The surface that the binder covers on the target, the bacterial UPF0235 protein A2X53_07800, is made mainly of β-strands and their adjoining loops, with a little helix alongside. The binder is a 94-residue minibinder. All structures and binding changes here are computational predictions, not experimental observations.

Target sequence: MTAPPSTREARLLHVRVRPGASRSEVLGWEGETLRVCVTSPPEEGRATRAVAALLAAALGVPPSSVELVRGGAARDKFFRVRGLDPAGLKARLGKESSR

Starting binder: MKKKRRRYSSVVAKMTSDDGILLIIGFDEYEDGSYEGFVIVINPNLVPLEYEIKAPTKRDAIRNAIRQARRIARELGKKFKEEIDYDYYYDYDQ

This is the structural model for those sequences.
């Protein structure tokens, strides 16, 4: 018998990152995952910082509004953007970035 | 907010349904060396849900999270495509 899982609401942007690319760019949505590439290598949090900056620029918000919540050591990262829910994030990022 | 701080967090698998539900499966290592599996359920027009499952080891955290995700998929009654897109050494059939 194990303890039941705990459950809570999460307001997170799921980002799949390709580090070490030739450009830093929001590539668009694949389902509910935002694909991005960054020139930064993956080590020492550099890719994470680069992705946060890229997202802030793409959303038109201050960098301090974009916070990594999970996935610091992974290509799948989860960010919280202050003041925006997932639907608002999708509207702002997917259509405008891929024109 | 009264939880332990995460030192390391990674994603080991994801499951996607035809109608766009996404289950993201991973684990957390906390600063005290303890582990927890997680599943994040992302549905396009709903607030995402997060499941956390305590485990005594990284291996158990990953295993418990995958089992929880498969349970969620069964409860939803939907067909999910499973992708293990990450190179980790503990993705064994145990």

The starting binder has no reliable modelled position on the target. It is the first working design, the best so far, on which each mutant is built and against which it is compared.

## Mutant 1: I40Y and I42L

Carrying I40Y and I42L, the modelled complex appears less stable than the working design. Both positions lie in the binder's third strand, where one mutation adds a large aromatic ring and the other moves a branch point. Neither design docks convincingly, so contacts cannot explain the difference. Both isoleucines stay.

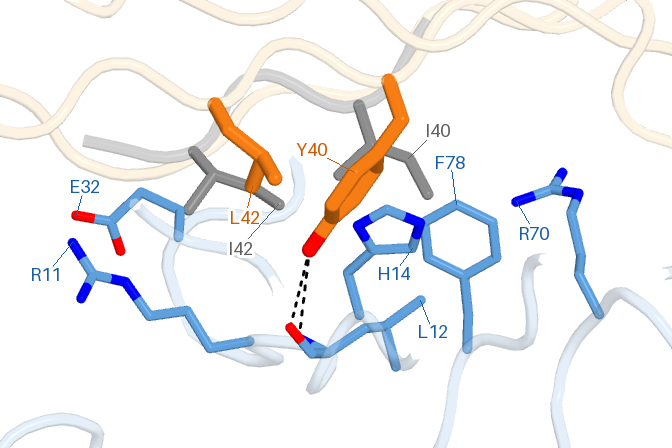
Binder mutations I40Y and I42L near target L12, H14, E32, R70 and F78, with old side chains gray, new ones orange and target residues blue. In every panel, a dashed line is a polar contact in that particular model; the discussion ignores those that don't recur across predictions.

## Mutant 2: S9Q and L49Q

The S9Q/L49Q mutant, modelled with the target, is seemingly a weaker binder. Glutamine replaces a small serine in the binder's first strand and a hydrophobic leucine in its fourth. Again there is no dependable pose to interpret, and the starting sequence remains the working design.

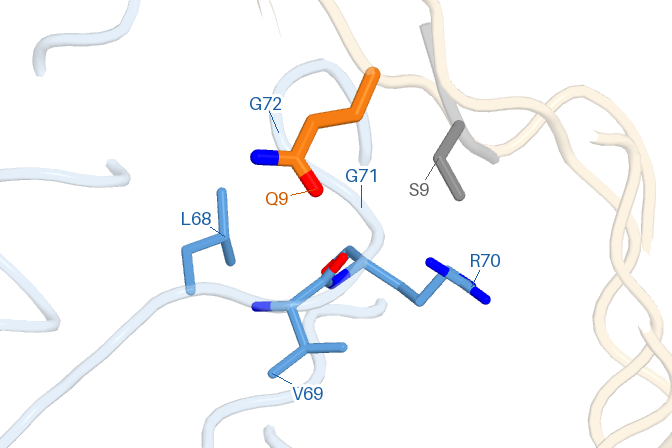
Binder mutation S9Q beside target V69, R70, G71 and G72.

## Mutant 3: V47K and P48T

Introduced into the binder, V47K and P48T improve the predicted affinity. A defined pose now emerges. In the fourth strand, binder K47 lies against target E9 and forms a salt bridge with it, while binder T48 rests on target A10 and hydrogen-bonds to it, backbone to backbone.

Lysine complements the acidic glutamate, and threonine suits a strand and supplies the backbone NH that proline lacks. Either could account for the gain, and both are carried forward.

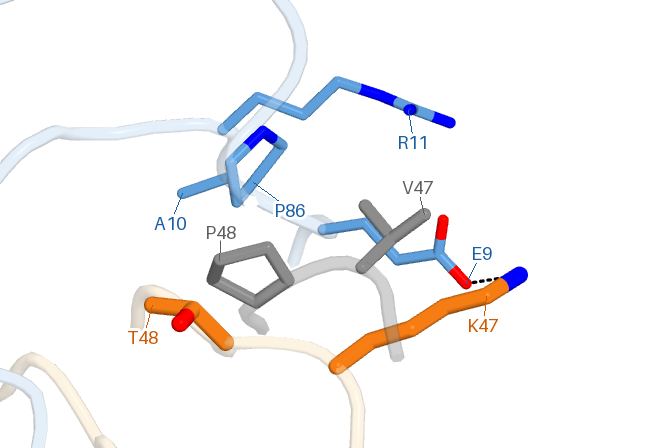
Binder mutations V47K and P48T with target E9, A10 and R11.

## Mutant 4: R7V and K14Y

In the R7V/K14Y mutant, the predicted bond with the target is weaker than in the working design. Both sites are in the binder's first strand. R7 has no persistent target contact, whereas K14 forms a salt bridge with target D76, despite sitting near the like-charged target R16. Tyrosine cannot keep that bridge, but the pose becomes uncertain and the two effects cannot be separated. The pair is dropped.

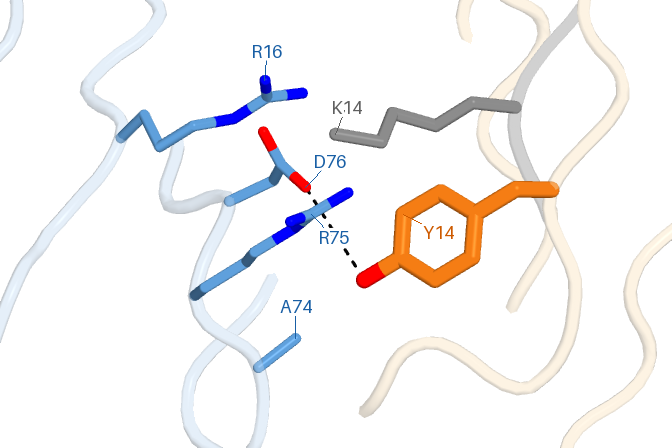
Binder mutation K14Y near target R16, R75 and D76.

## Mutant 5: L49D

With L49D, the computed complex appears less stable. Binder L49, in the fourth strand, lies against target E9. Aspartate would put a negative charge beside that glutamate, and repulsion is a plausible reason why the mutant finds no reliable pose. Leucine stays.

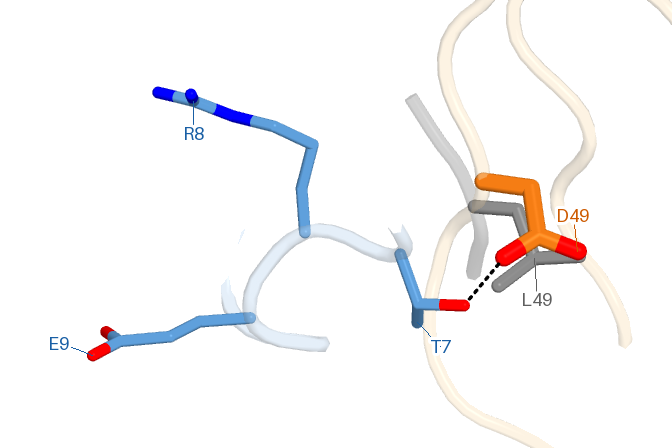
Binder mutation L49D beside target T7, R8 and E9.

## Mutant 6: E52P and I53V

Modelling suggests that the E52P/I53V mutant is a weaker binder. Further along the fourth strand, binder E52 pairs its backbone with target S6 and forms salt bridges with target R8 and R70, while binder I53 touches target P5. Proline removes both the charge and a backbone NH, and valine shortens a hydrophobic contact. Either may contribute to the loss of a defined pose, and neither is kept.

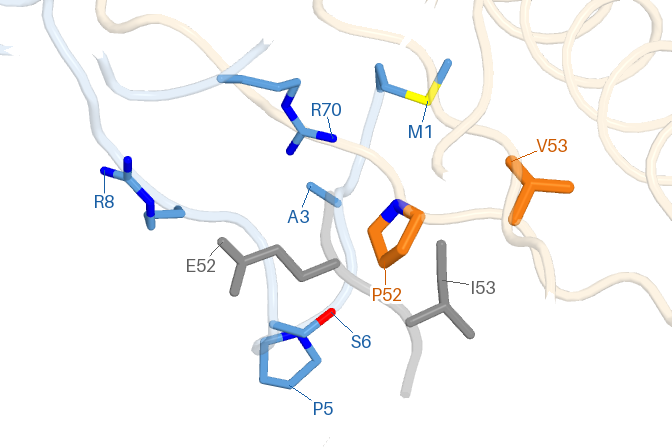
Binder mutations E52P and I53V with target P5, S6, R8 and R70.

## Mutant 7: S9D and L22K

Together, S9D and L22K compromise the predicted affinity. Binder S9 hydrogen-bonds to the backbone of target G71, and its own backbone pairs with target G72 and A73. Binder L22, in the second strand, only grazes target H14 and T33. A charge may fit poorly against the glycine-rich loop, but the mutant has no trustworthy pose and L22K could also be responsible. Both are discarded.

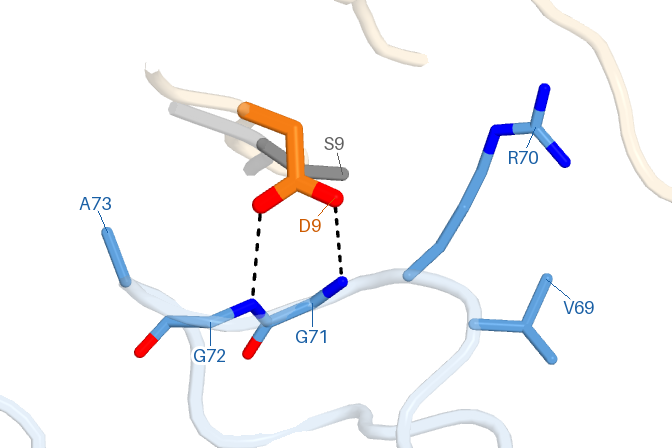
Binder mutation S9D beside target R70, G71, G72 and A73.

## Mutant 8: V11F

In the V11F mutant, the modelled bond is about as strong as in the working design. Binder V11, in the first strand, touches target A74 and D76. Phenylalanine keeps these contacts and also reaches target R70, G71 and F78.

The pose shifts, however. Binder S9 gains contact with target R70 but loses its hydrogen bonds to G71 and G72, and binder Y8 leaves target A73. The extra packing seems to be offset by a looser hold on the loop, and valine stays.

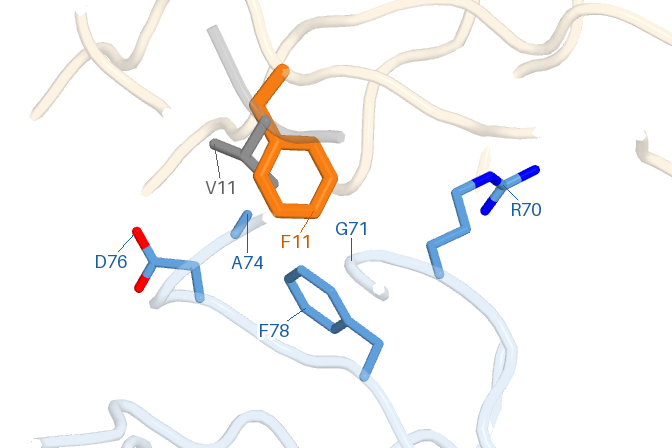
Binder mutation V11F among target R70, G71, A74, D76 and F78.

## Mutant 9: F38L

Carrying F38L, the modelled complex appears far less stable. Binder F38, in the third strand, lies against target R70. An aromatic ring offers arginine a flat face and the possibility of a cation–π interaction, which leucine cannot provide. This single change leaves no reliable pose, suggesting that the ring matters here. F38 is retained.

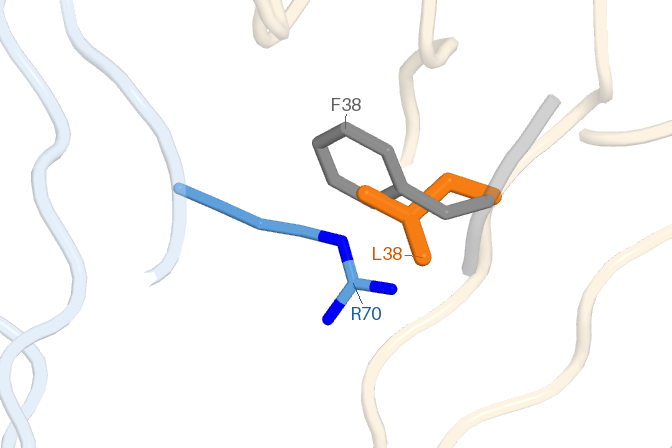
Binder mutation F38L next to target R70.

## Mutant 10: R6H and Y51E

The R6H/Y51E mutant seemingly binds more weakly in the model. Binder R6, in a loop, hydrogen-bonds to the backbone of target V69 and touches target R70, although its charge is close to both R70 and target R8. Binder Y51, in the fourth strand, covers target T7. Histidine should ease the repulsion but has less reach, and glutamate gives up the aromatic surface. The pose becomes uncertain, neither mutation can be singled out, and both are dropped.

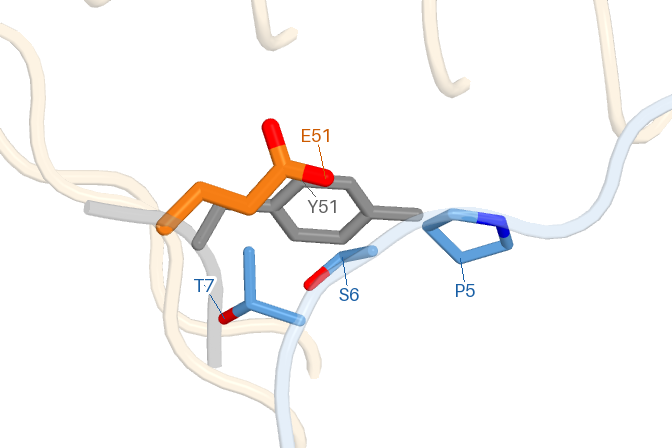
Binder mutation Y51E beside target P5, S6 and T7.

## Mutant 11: R7D

On its own, R7D lowers the predicted affinity. The mutant does not dock reliably, yet binder R7 has no lasting target contact to lose, so the contacts do not explain this result. Reversing the charge might affect longer-range electrostatics or the binder's own fold. Arginine stays.

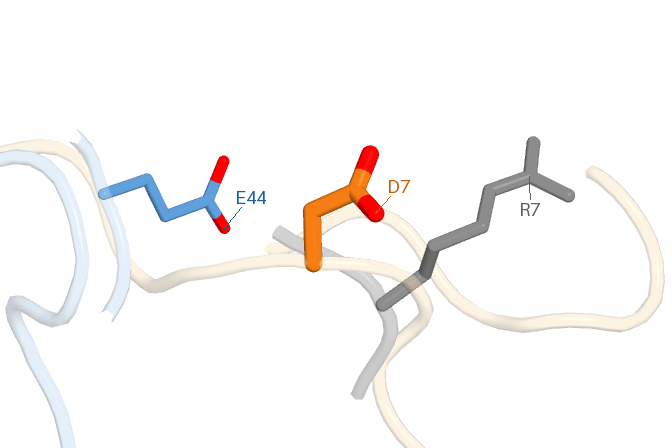
Binder mutation R7D, laid onto the earlier design's pose, with target E44.

## Mutant 12: E50Y and Y51L

In the E50Y/Y51L mutant, the predicted bond is far weaker. Binder E50, in the fourth strand, pairs its backbone with target R8 and forms salt bridges with both R8 and target R70. Tyrosine removes that charge, while leucine takes away the ring covering target T7. Leaving the arginines without this acid is a likely cost, though Y51L may share the responsibility. No clear pose survives, and the pair is rejected.

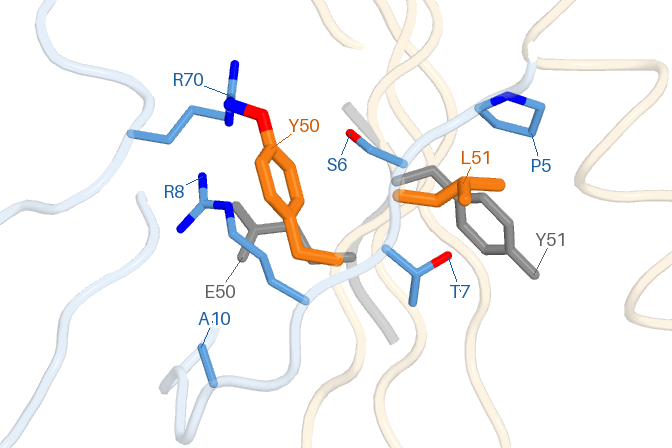
Binder mutations E50Y and Y51L with target T7, R8, A10 and R70.

## Mutant 13: K14F

With K14F, the computed complex appears far less stable. Phenylalanine cannot maintain binder K14's salt bridge to target D76, and the pose is no longer well defined. As with the tyrosine in mutant 4, a ring may be unsuited to the charged surroundings of target D76 and R16. Lysine is kept.

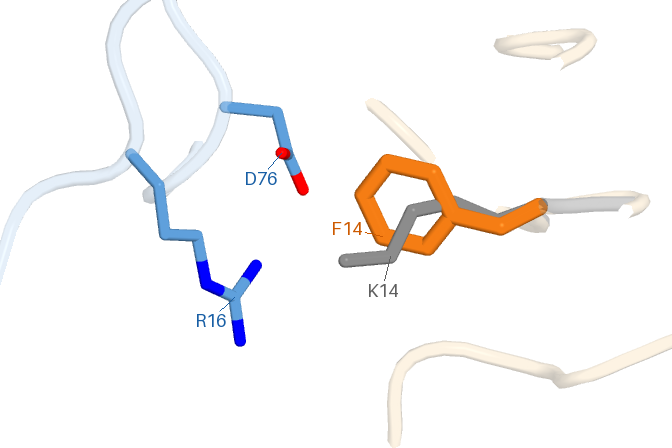
Binder mutation K14F, laid onto the earlier design's pose, with target R16 and D76.

## Mutant 14: T48D and R71F

The T48D/R71F mutant is modelled as a weaker binder. Binder T48 pairs with and rests on target A10, while binder R71, in the first helix, makes no consistent target contact. Aspartate favors strands less than threonine does and might unsettle the pairing, but an indirect effect of R71F is also possible. The mutant lacks a reliable pose and is set aside.

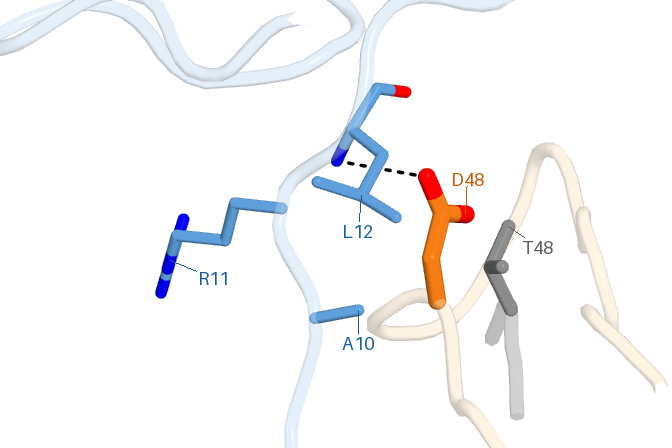
Binder mutation T48D beside target A10, R11 and L12.

## Mutant 15: I24F

Introduced into the binder, I24F improves the predicted affinity. Binder I24, in the second strand, touches target H14 and F78. Phenylalanine keeps both contacts and extends to target D76, probably covering this partly aromatic patch more fully.

Meanwhile, binder V11 loses contact with D76 and binder K14 loses its salt bridge to it. That bridge is therefore dispensable in this mutant, and its loss may not be the whole explanation for K14F. The I24F mutant becomes the working design.

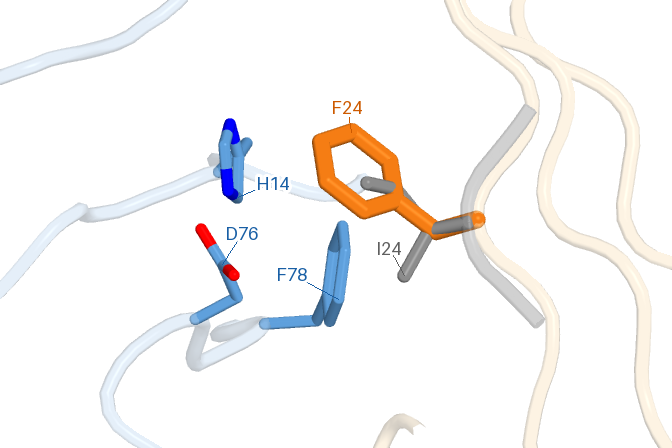
Binder mutation I24F with target H14, D76 and F78.

## Mutant 16: S9I

In the S9I mutant, the computed bond is weaker than in the working design. Binder S9 is hydrogen-bonded along target G71 to A73. With isoleucine, the pose shifts and position 9 holds no steady target contact. Considered alongside the paired mutations to glutamine and aspartate, this suggests that the loop prefers a small hydrogen-bonding side chain. Serine stays.

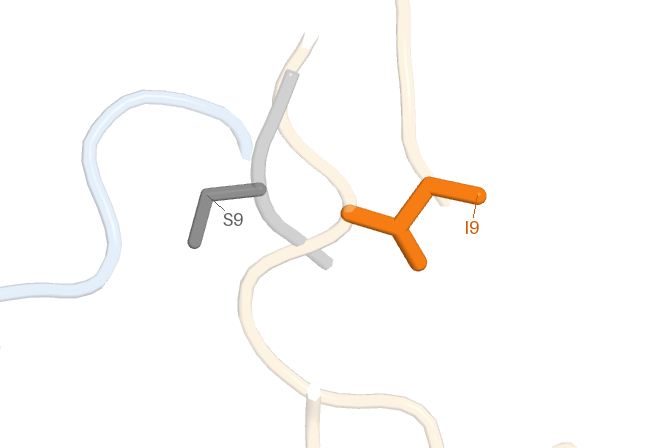
Binder mutation S9I, with the old binder laid onto the new pose and no target residue close enough to draw.

## Mutant 17: L49R

Carrying L49R, the modelled complex appears far more stable. Where binder L49 simply touches target E9, arginine forms a salt bridge with it, lies along target R8 and hydrogen-bonds to target T7. A long, positive side chain seems to suit this spot, consistent with the poorer results for aspartate and, in a paired mutant, neutral glutamine.

The pose also shifts. Binder K47 gives up its contact and salt bridge with E9, the backbones of binder N45 and L46 gain hydrogen bonds to target E32, and L46 settles against target W29. These changes may contribute to the gain. L49R is carried forward.

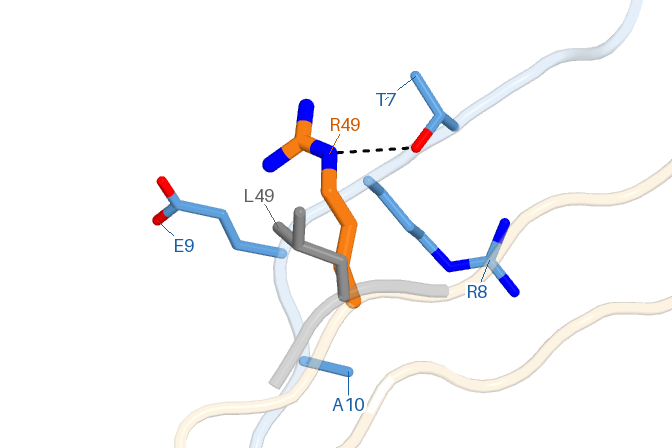
Binder mutation L49R with target T7, R8, E9 and A10.

## Mutant 18: D87F

The D87F mutant, modelled with the target, is seemingly a weaker binder. Binder D87, in the second helix, only brushes target R16 and R75, and phenylalanine makes no lasting contact. Loss of a loose attraction to those arginines is possible, but such faint contacts offer little explanation. Aspartate stays.

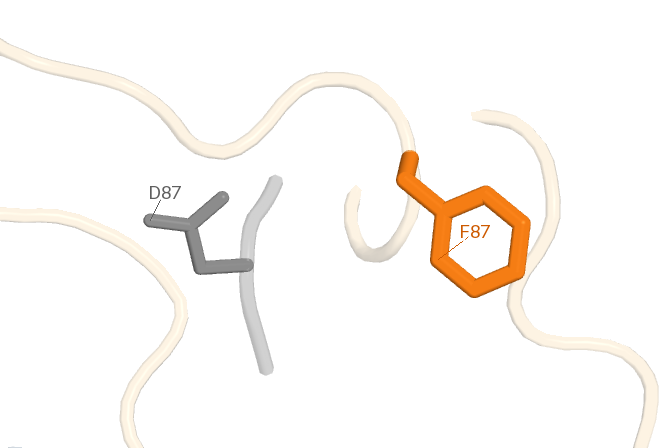
Binder mutation D87F, with the old binder laid onto the new pose and no target residue close enough to draw.

## The complex as a whole

The best design overall is mutant 17, carrying I24F, V47K, P48T and L49R. It is predicted to bind far better than the starting binder, and its interface is modelled with confidence.

Final binder: MKKKRRRYSSVVAKMTSDDGILLFIGFDEYEDGSYEGFVIVINPNLKTREYEIKAPTKRDAIRNAIRQARRIARELGKKFKEEIDYDYYYDYDQ

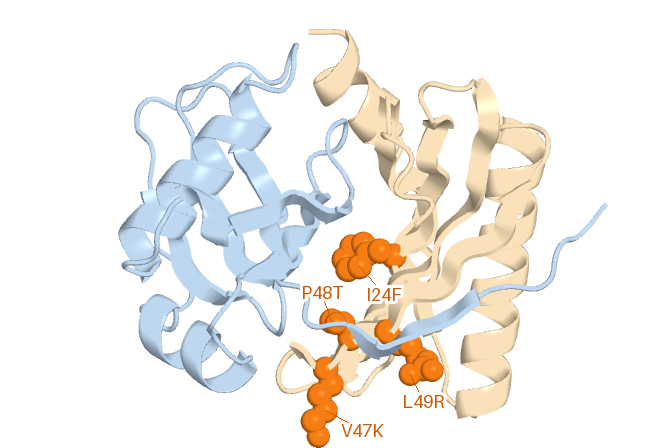
The final complex, with the target pale blue, the binder pale orange and the side chains at I24F, V47K, P48T and L49R as orange spheres.

## What this target wants

The predictions favor a binder strand running along target S6 to A10, held by backbone hydrogen bonds from binder T48, E50 and E52. Its side chains complement the target's charges: arginine at binder position 49 meets target E9, while glutamates at 50 and 52, tested only in paired mutants, meet target R8 and R70. Binder D28 also forms a salt bridge with R70, though it is never varied.

Aromatic rings are favored at binder position 38, against target R70, and at 24, over target H14 and F78. Binder I40, I42, L46, Y51 and I53 add packing, and a small serine at 9 suits the target's G71 to A73 loop.

The models argue against an acid at binder position 49, leucine at 38, bulk at 9, rings at 14 and, more tentatively, proline within the pairing strand. They also discourage R7D and D87F, although neither position contacts the target firmly. Extra packing alone, as with V11F, brings no predicted gain when it comes at the cost of existing hydrogen bonds.